# Fitting a minibinder against a helix and a loop

How can a small protein grip a surface that mixes greasy side chains, charges and exposed backbone? Our target, a toxin-antitoxin system protein from Mycobacteriales, posed that problem along a helix and a neighbouring loop. Burying hydrophobic surface can pay, but a polar group stripped of water generally needs a new partner.

The target sequence: MAGRPHKGDRALIQTRPFDEVLHLVIGRQHAAGIKELSPYLADVLAIHVGREDLVAELGQRQSLPLDQDTDDLLAPYPGRRTLVQTRPHREVWTAVHERQKSAGVSSVSQYVADVLAMHVGREDLVVELGRKEGLPLAM

The starting binder, an 82-residue minibinder: SSEEYLTKKELLEEYKKLIKELMKLLKRKRVKEGEVKKARREAERLYRIQKRQGYNAALLEYAYYRAKSEIEYLEKKVKKQQ

Predicted structure:
């Protein structure tokens, strides 16, 4: 018997974040010492849906967020998007799909792209999430 | 001992210069292979300095990866021009 669970029941999510968001994500991934993007994204999504118990590699000693003025360090981006993939645990995958539908975002791809924009502190690059007509939250 | 030393701030400035040059190349209809190779050598030189000096900062990784990504796009563009 292995001392760790098998990674086995995972499911695919594809997303097309803006390149600016993706490059910031990869910067955080590398600074955290995580060698591959897909496991990094799976951990981000696990945290996002409240399943820290399913986080595999992100630890408490992550690199600090980038400071403001990141845009001043680098020239403006041309608006391209790049397809990337991740394979979170099925329970995380299911929760992401449920949240996408509840939030009224047009696709899981767009939902995750928006989550990643928030993850790297670029809420200005969120397209749909939290931008819906102001459905009142009951107090 | 004879190896180049850059502070984090100096390294970021070098990445900024490189990215500005890459953006100029991206706007052109035709790009020379030599220009892209020069940019690639510069990106890898900066990254070697970054790693040799033990810098582990998300901002430096971000700058390198942005430069690398734009260089890869330009390399594909050069191949299509042939």
């Amino acid at each position: 018997m292995a001392g760790r669970p098998h990674k086995g029941d995972r499911a695919l999510i594809q997303t097309r974040p803006f390149d600016e968001v993706l490059h910031l994500v990869i910067g955080r991934q590398h600074a955290a010492g995580i060698k591959e993007l897909s496991p990094y994204l799976a951990d981000v999504l696990a945290i996002h849906v409240g399943r820290e118990d399913l986080v595999a590699e992100l630890g408490q000693r992550q690199s600090l967020p980038l400071d403001q003025d990141t845009d001043d360090l680098l020239a403006p981006y041309p608006g391209r998007r790049t397809l990337v993939q991740t394979r979170p645990h099925r329970e995380v995958w299911t929760a992401v799909h449920e949240r996408q539908k509840s939030a009224g975002v047009s696709s899981v791809s767009q939902y995750v792209a928006d989550v990643l924009a928030m993850h790297v502190g670029r809420e200005d690059l969120v397209v749909e999430l939290g931008r819906k007509e102001g459905l009142p939250l009951a107090m | 001992s004879s190896e180049e030393y850059l502070t984090k701030k100096e390294l970021l400035e070098e990445y900024k210069k490189l990215i500005k040059e890459l953006m100029k190349l991206l706007k052109r209809k035709r790009v020379k292979e030599g220009e892209v190779k020069k940019a690639r050598r510069e990106a890898e030189r900066l990254y070697r300095i970054q790693k040799r000096q033990g810098y582990n900062a998300a901002l430096l990784e971000y700058a390198y990866y942005r430069a690398k990504s734009e260089i890869e796009y330009l390399e594909k563009k050069v191949k299509k021009q042939q």

Each candidate carried a mutation in the binder, made on the best design so far and compared with it. All structures, gains, losses and ties here were estimated by computation, not measured.

## 1. Y62A

Let us begin in the binder's third helix, where Y62 lay against target H23, L24, L74 and Y77, hydrogen-bonding to Y77. The predicted outcome of Y62A was a gain in binding, and it was carried forward.

Alanine touched only target L24, and binder S69 lost its hydrogen bond to target H23. The contacts do not explain the gain; perhaps the ring had crowded the interface.

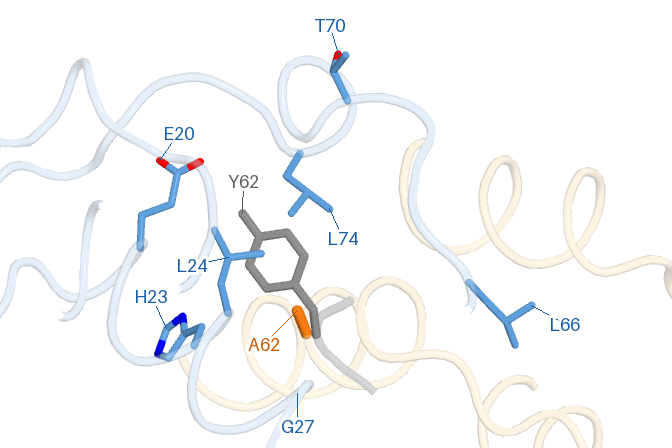
Y62A near target H23, L24 and L74, with the old side chain gray, the new one orange and target residues blue. These views use one predicted model apiece and draw its polar contacts as dashes; some don't hold up in repeat predictions, and the text doesn't count them.

## 2. A58D

A turn earlier, binder A58 rested on target R28. The bottom line on A58D was poorer predicted binding.

Aspartate still touched R28 but formed no salt bridge, while binder K16 lost contact with target L73. The carboxylate may have shed water without compensation.

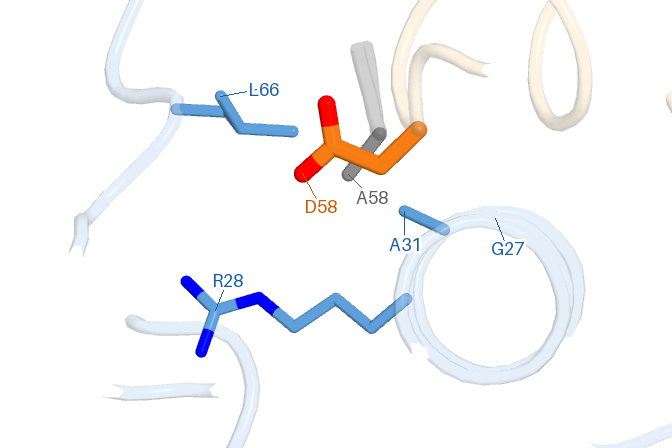
A58D with target G27, R28 and A31.

## 3. A62P

Binder A62, which touched target L24, became proline. Benchmarked against the best design so far, A62P ranked lower for predicted binding.

Proline reached target H23 as well, but binder N56 and A58 let go of target A31 and R28. Lacking a backbone NH, proline probably distorted the helix.

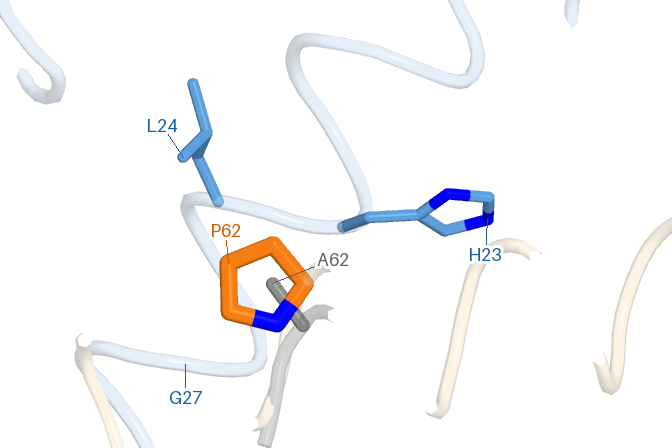
A62P with target H23, L24 and G27.

## 4. A58L

Next, the alanine resting on target R28 gave way to leucine. Predicted affinity following A58L turned out far lower.

The binder could no longer be placed reliably on the target. Together with the aspartate result, this suggested little room at position 58.

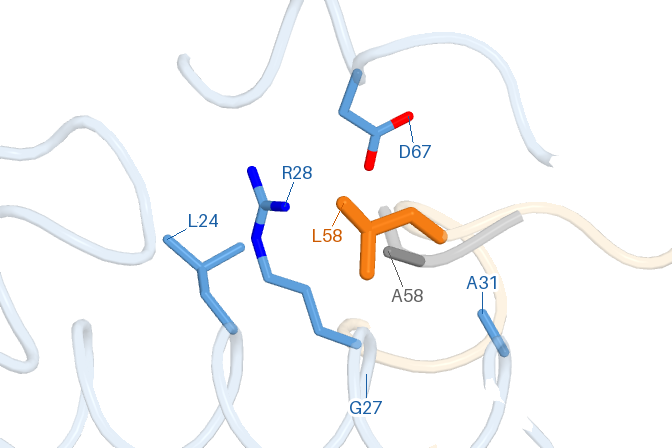
A58L with target L24, G27, R28 and A31.

## 5. E61Y

Binder E61, also in the third helix, lay against target G27 and H30. Judged against the best design so far, E61Y conferred greatly improved predicted binding, and it was kept.

Tyrosine retained those contacts and added target A31. Glycine and alanine leave a shallow patch on a helix, which a flat ring probably covered better than a charged chain.

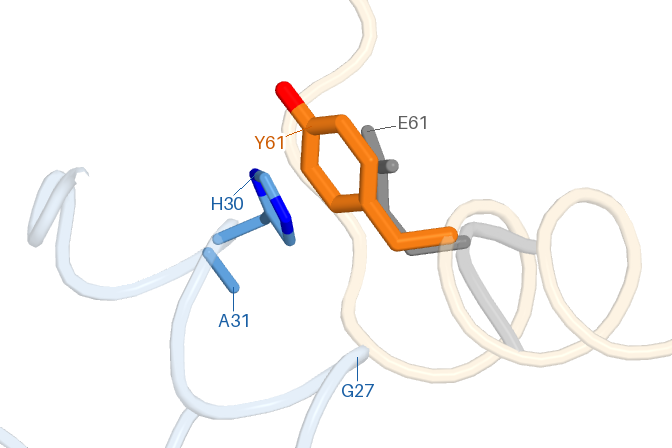
E61Y with target G27, H30 and A31.

## 6. Y61L

Could leucine stand in for binder Y61 on target G27, H30 and A31? The computed outcome of Y61L was a loss of binding.

Leucine touched the same residues, so the list of contacts was no guide. The ring's broad, flat shape may have mattered beyond hydrophobicity alone.

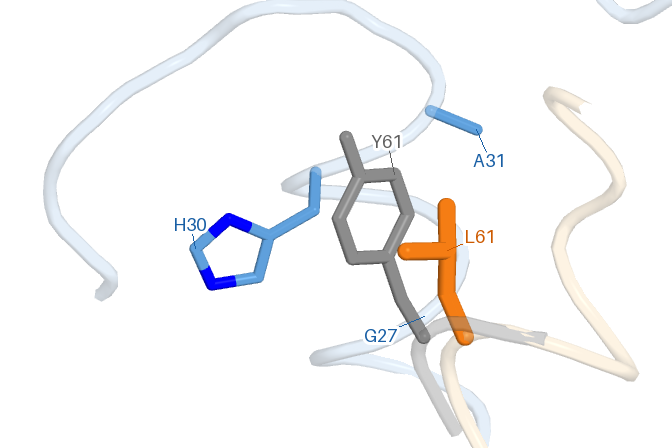
Y61L with target G27, H30 and A31.

## 7. E70R

Farther along the helix, binder E70 formed a salt bridge with target R80. The bottom line on E70R was much poorer predicted binding.

Arginine found no lasting partner on the target. Reversing the charge had presumably traded attraction for repulsion.

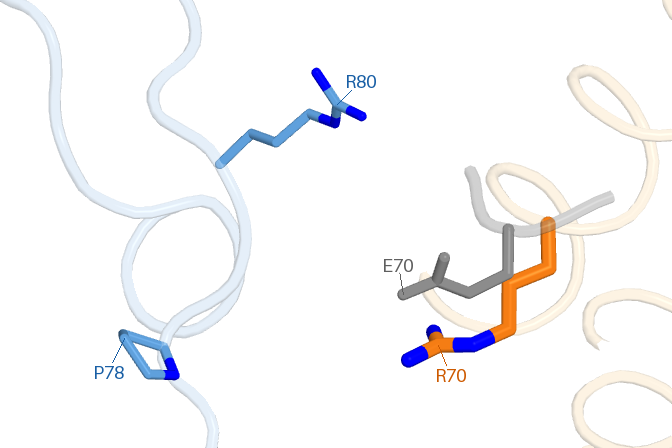
E70R with target P78 and R80.

## 8. R66V

Binder R66 lay against target H23, L74 and Y77 and hydrogen-bonded to the backbone of L74 and P76. Against the best design so far, R66V ranked far lower for modelled binding.

Valine touched target H23, L74 and P76, and binder M23 also met P76. But valine's side chain cannot donate hydrogen bonds, and losing that hold on the loop probably outweighed the new packing.

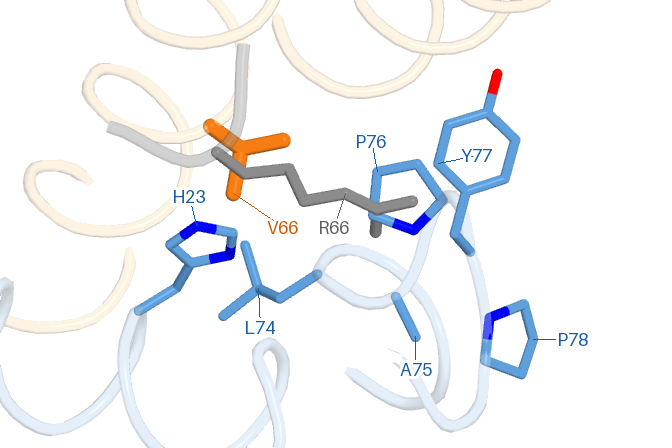
R66V with target H23, L74, P76 and Y77.

## 9. R66Y

The same arginine, bonded to the target loop's backbone, was then exchanged for tyrosine. Predicted affinity following R66Y turned out lower.

The ring met target H23 and A75, and binder M23 again reached target P76. As with valine, the backbone hydrogen bonds vanished, suggesting that bulk could not replace arginine's donors.

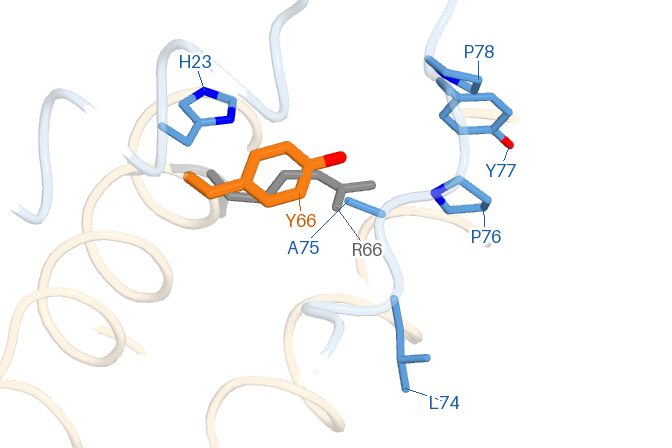
R66Y with target H23, A75 and P76.

## 10. Y65L

Binder Y65, in the third helix, touched target I26 and H30 and hydrogen-bonded to H30. Judged against the best design so far, Y65L conferred sharply diminished predicted binding.

Leucine sat on target H23 and I26, abandoning H30. Binder A58 and A62 picked up target G27 and H23, while binder Y61 slipped off target A31. Tyrosine's reach and hydroxyl may have held the helices in register.

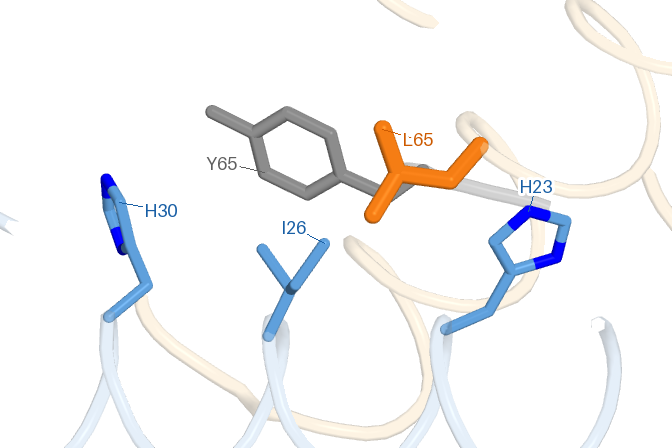
Y65L with target H23, I26 and H30.

## 11. Y73H

A turn beyond E70, binder Y73 only grazed target R80. The predicted outcome of Y73H was a gain in binding, and it joined the design.

Histidine lay against R80 and hydrogen-bonded to it, plausibly because a neutral imidazole offers a well-placed acceptor. Other shifts may have contributed: binder K16 formed a salt bridge with target D72 and binder A58 met target G27, though binder R66 stopped packing against target L74.

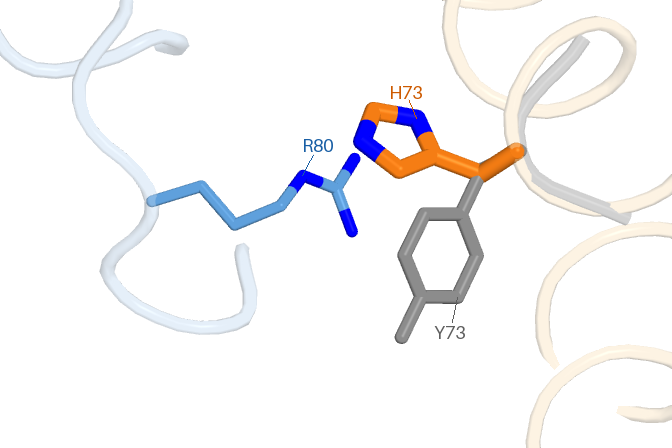
Y73H with target R80.

## 12. A57M

In the loop before the third helix, binder A57 just brushed target A31. The bottom line on A57M was essentially unaffected predicted binding, so alanine stayed.

Methionine only skimmed target A31 and D67, probably burying too little surface to matter.

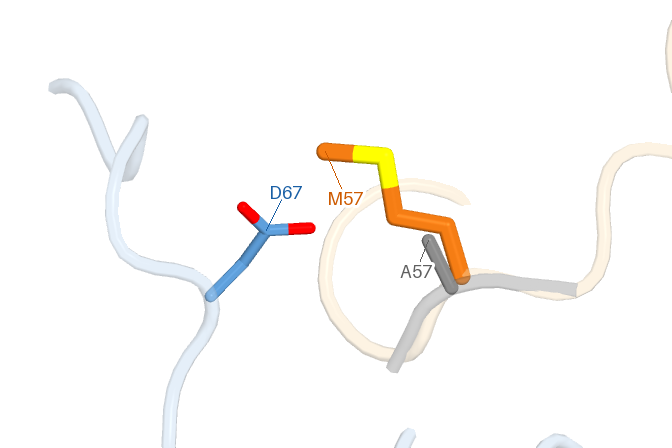
A57M with target D67.

## 13. Y61G

Binder Y61, spanning target G27, H30 and A31, was now cut back to glycine. Against the best design so far, Y61G ranked far lower for predicted binding.

Only a faint contact with G27 survived. Binder A62 gained target H23, and binder K16 lost its packing against target D72. Glycine left the patch uncovered and may also have loosened the helix.

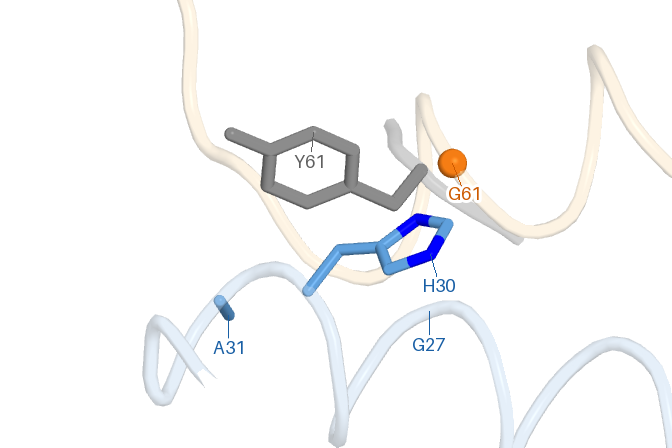
Y61G with target G27, H30 and A31.

## 14. K16H

Over in the first helix, binder K16 touched target D72 and formed a salt bridge with it. Computed affinity following K16H turned out about the same, and lysine remained.

Histidine instead lay against target L73 and L74 and hydrogen-bonded to their backbone. One hold on the loop apparently substituted for another.

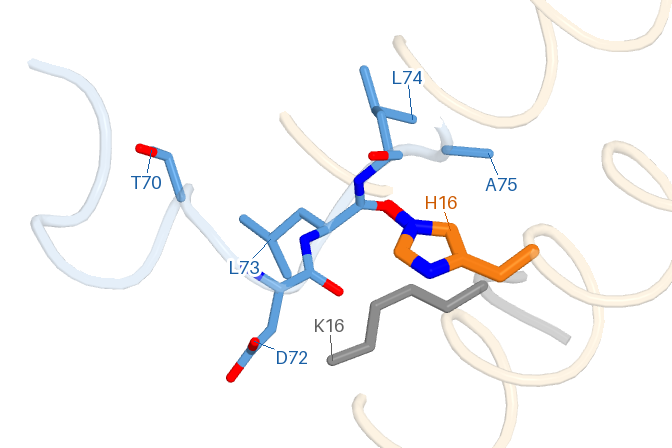
K16H with target D72, L73 and L74.

## 15. Y61D

The tyrosine over target G27, H30 and A31 was then replaced by aspartate. Judged against the best design so far, Y61D conferred greatly diminished predicted binding.

Aspartate hardly reached those residues. Binder K16 lost its salt bridge to target D72, and binder Y65 its hydrogen bond to target H30. As with the original glutamate, an acid seemed ill suited to this patch.

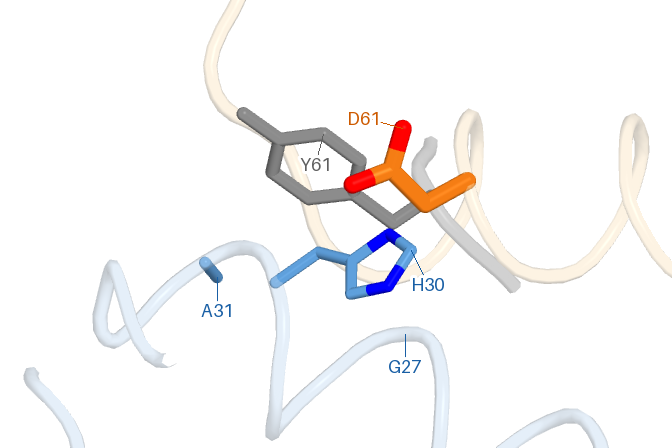
Y61D with target G27, H30 and A31.

## 16. E70F

Binder E70, the salt-bridge partner of target R80, became phenylalanine. The modelled outcome of E70F was a loss of binding.

The ring settled on target Y77. Binder R66 regained packing against target L74 but lost its backbone bond to P76, and binder A58 left target G27. Aromatic packing apparently could not repay the missing charge pair.

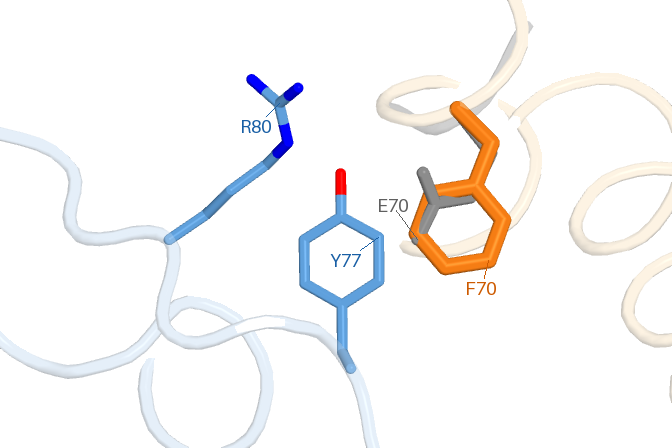
E70F with target Y77 and R80.

## 17. A63L

Binder A63, in the third helix, made only glancing contact with target L73. The bottom line on A63L was virtually unaffected predicted binding, and it was not adopted.

Leucine got no better purchase on L73. Binder K16 parted from target D72, suggesting that this salt bridge was dispensable.

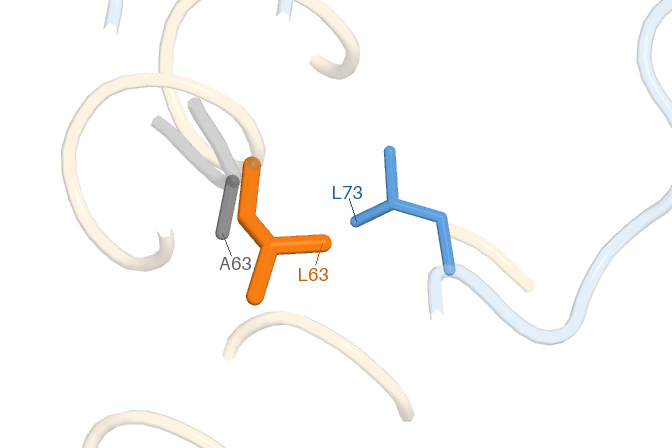
A63L with target L73.

## What the predictions favored

The best design overall was candidate 11, combining Y62A, E61Y and Y73H. Its predicted binding was far better than the starting binder's, and its interface was modelled with confidence.

The final sequence: SSEEYLTKKELLEEYKKLIKELMKLLKRKRVKEGEVKKARREAERLYRIQKRQGYNAALLYAAYYRAKSEIEHLEKKVKKQQ

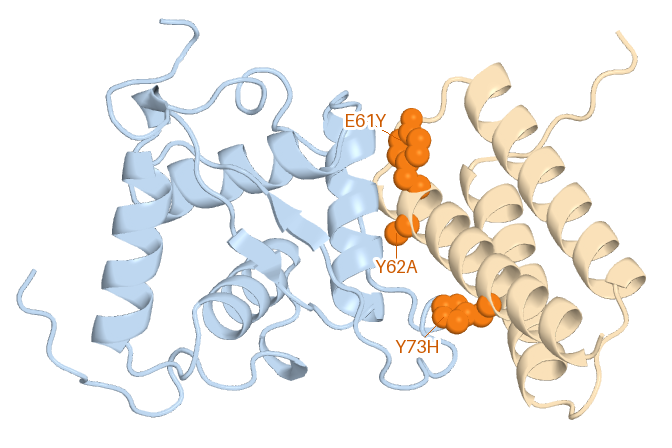
The final complex, with the target pale blue, the binder pale orange and the side chains changed by E61Y, Y62A and Y73H as orange spheres.

So what did this target want? The binder's third helix carried most of the interface. Against the target helix, the predictions favored small alanines at binder positions 58 and 62, with tyrosine at 61 covering target G27, H30 and A31 and another at 65 hydrogen-bonding to target H30.

Against the target loop, they favored arginine at binder position 66 to bond with the backbone, and glutamate at 70 and histidine at 73 to engage target R80. Binder positions 16, 57 and 63 tolerated the substitutions tried.

The predictions argued against bulk or an acid at 58, a large ring or proline at 62, and acids or glycine at 61. They also disfavored leucine in place of either tyrosine, and giving up the hydrogen-bond donors at 66 or the negative charge at 70.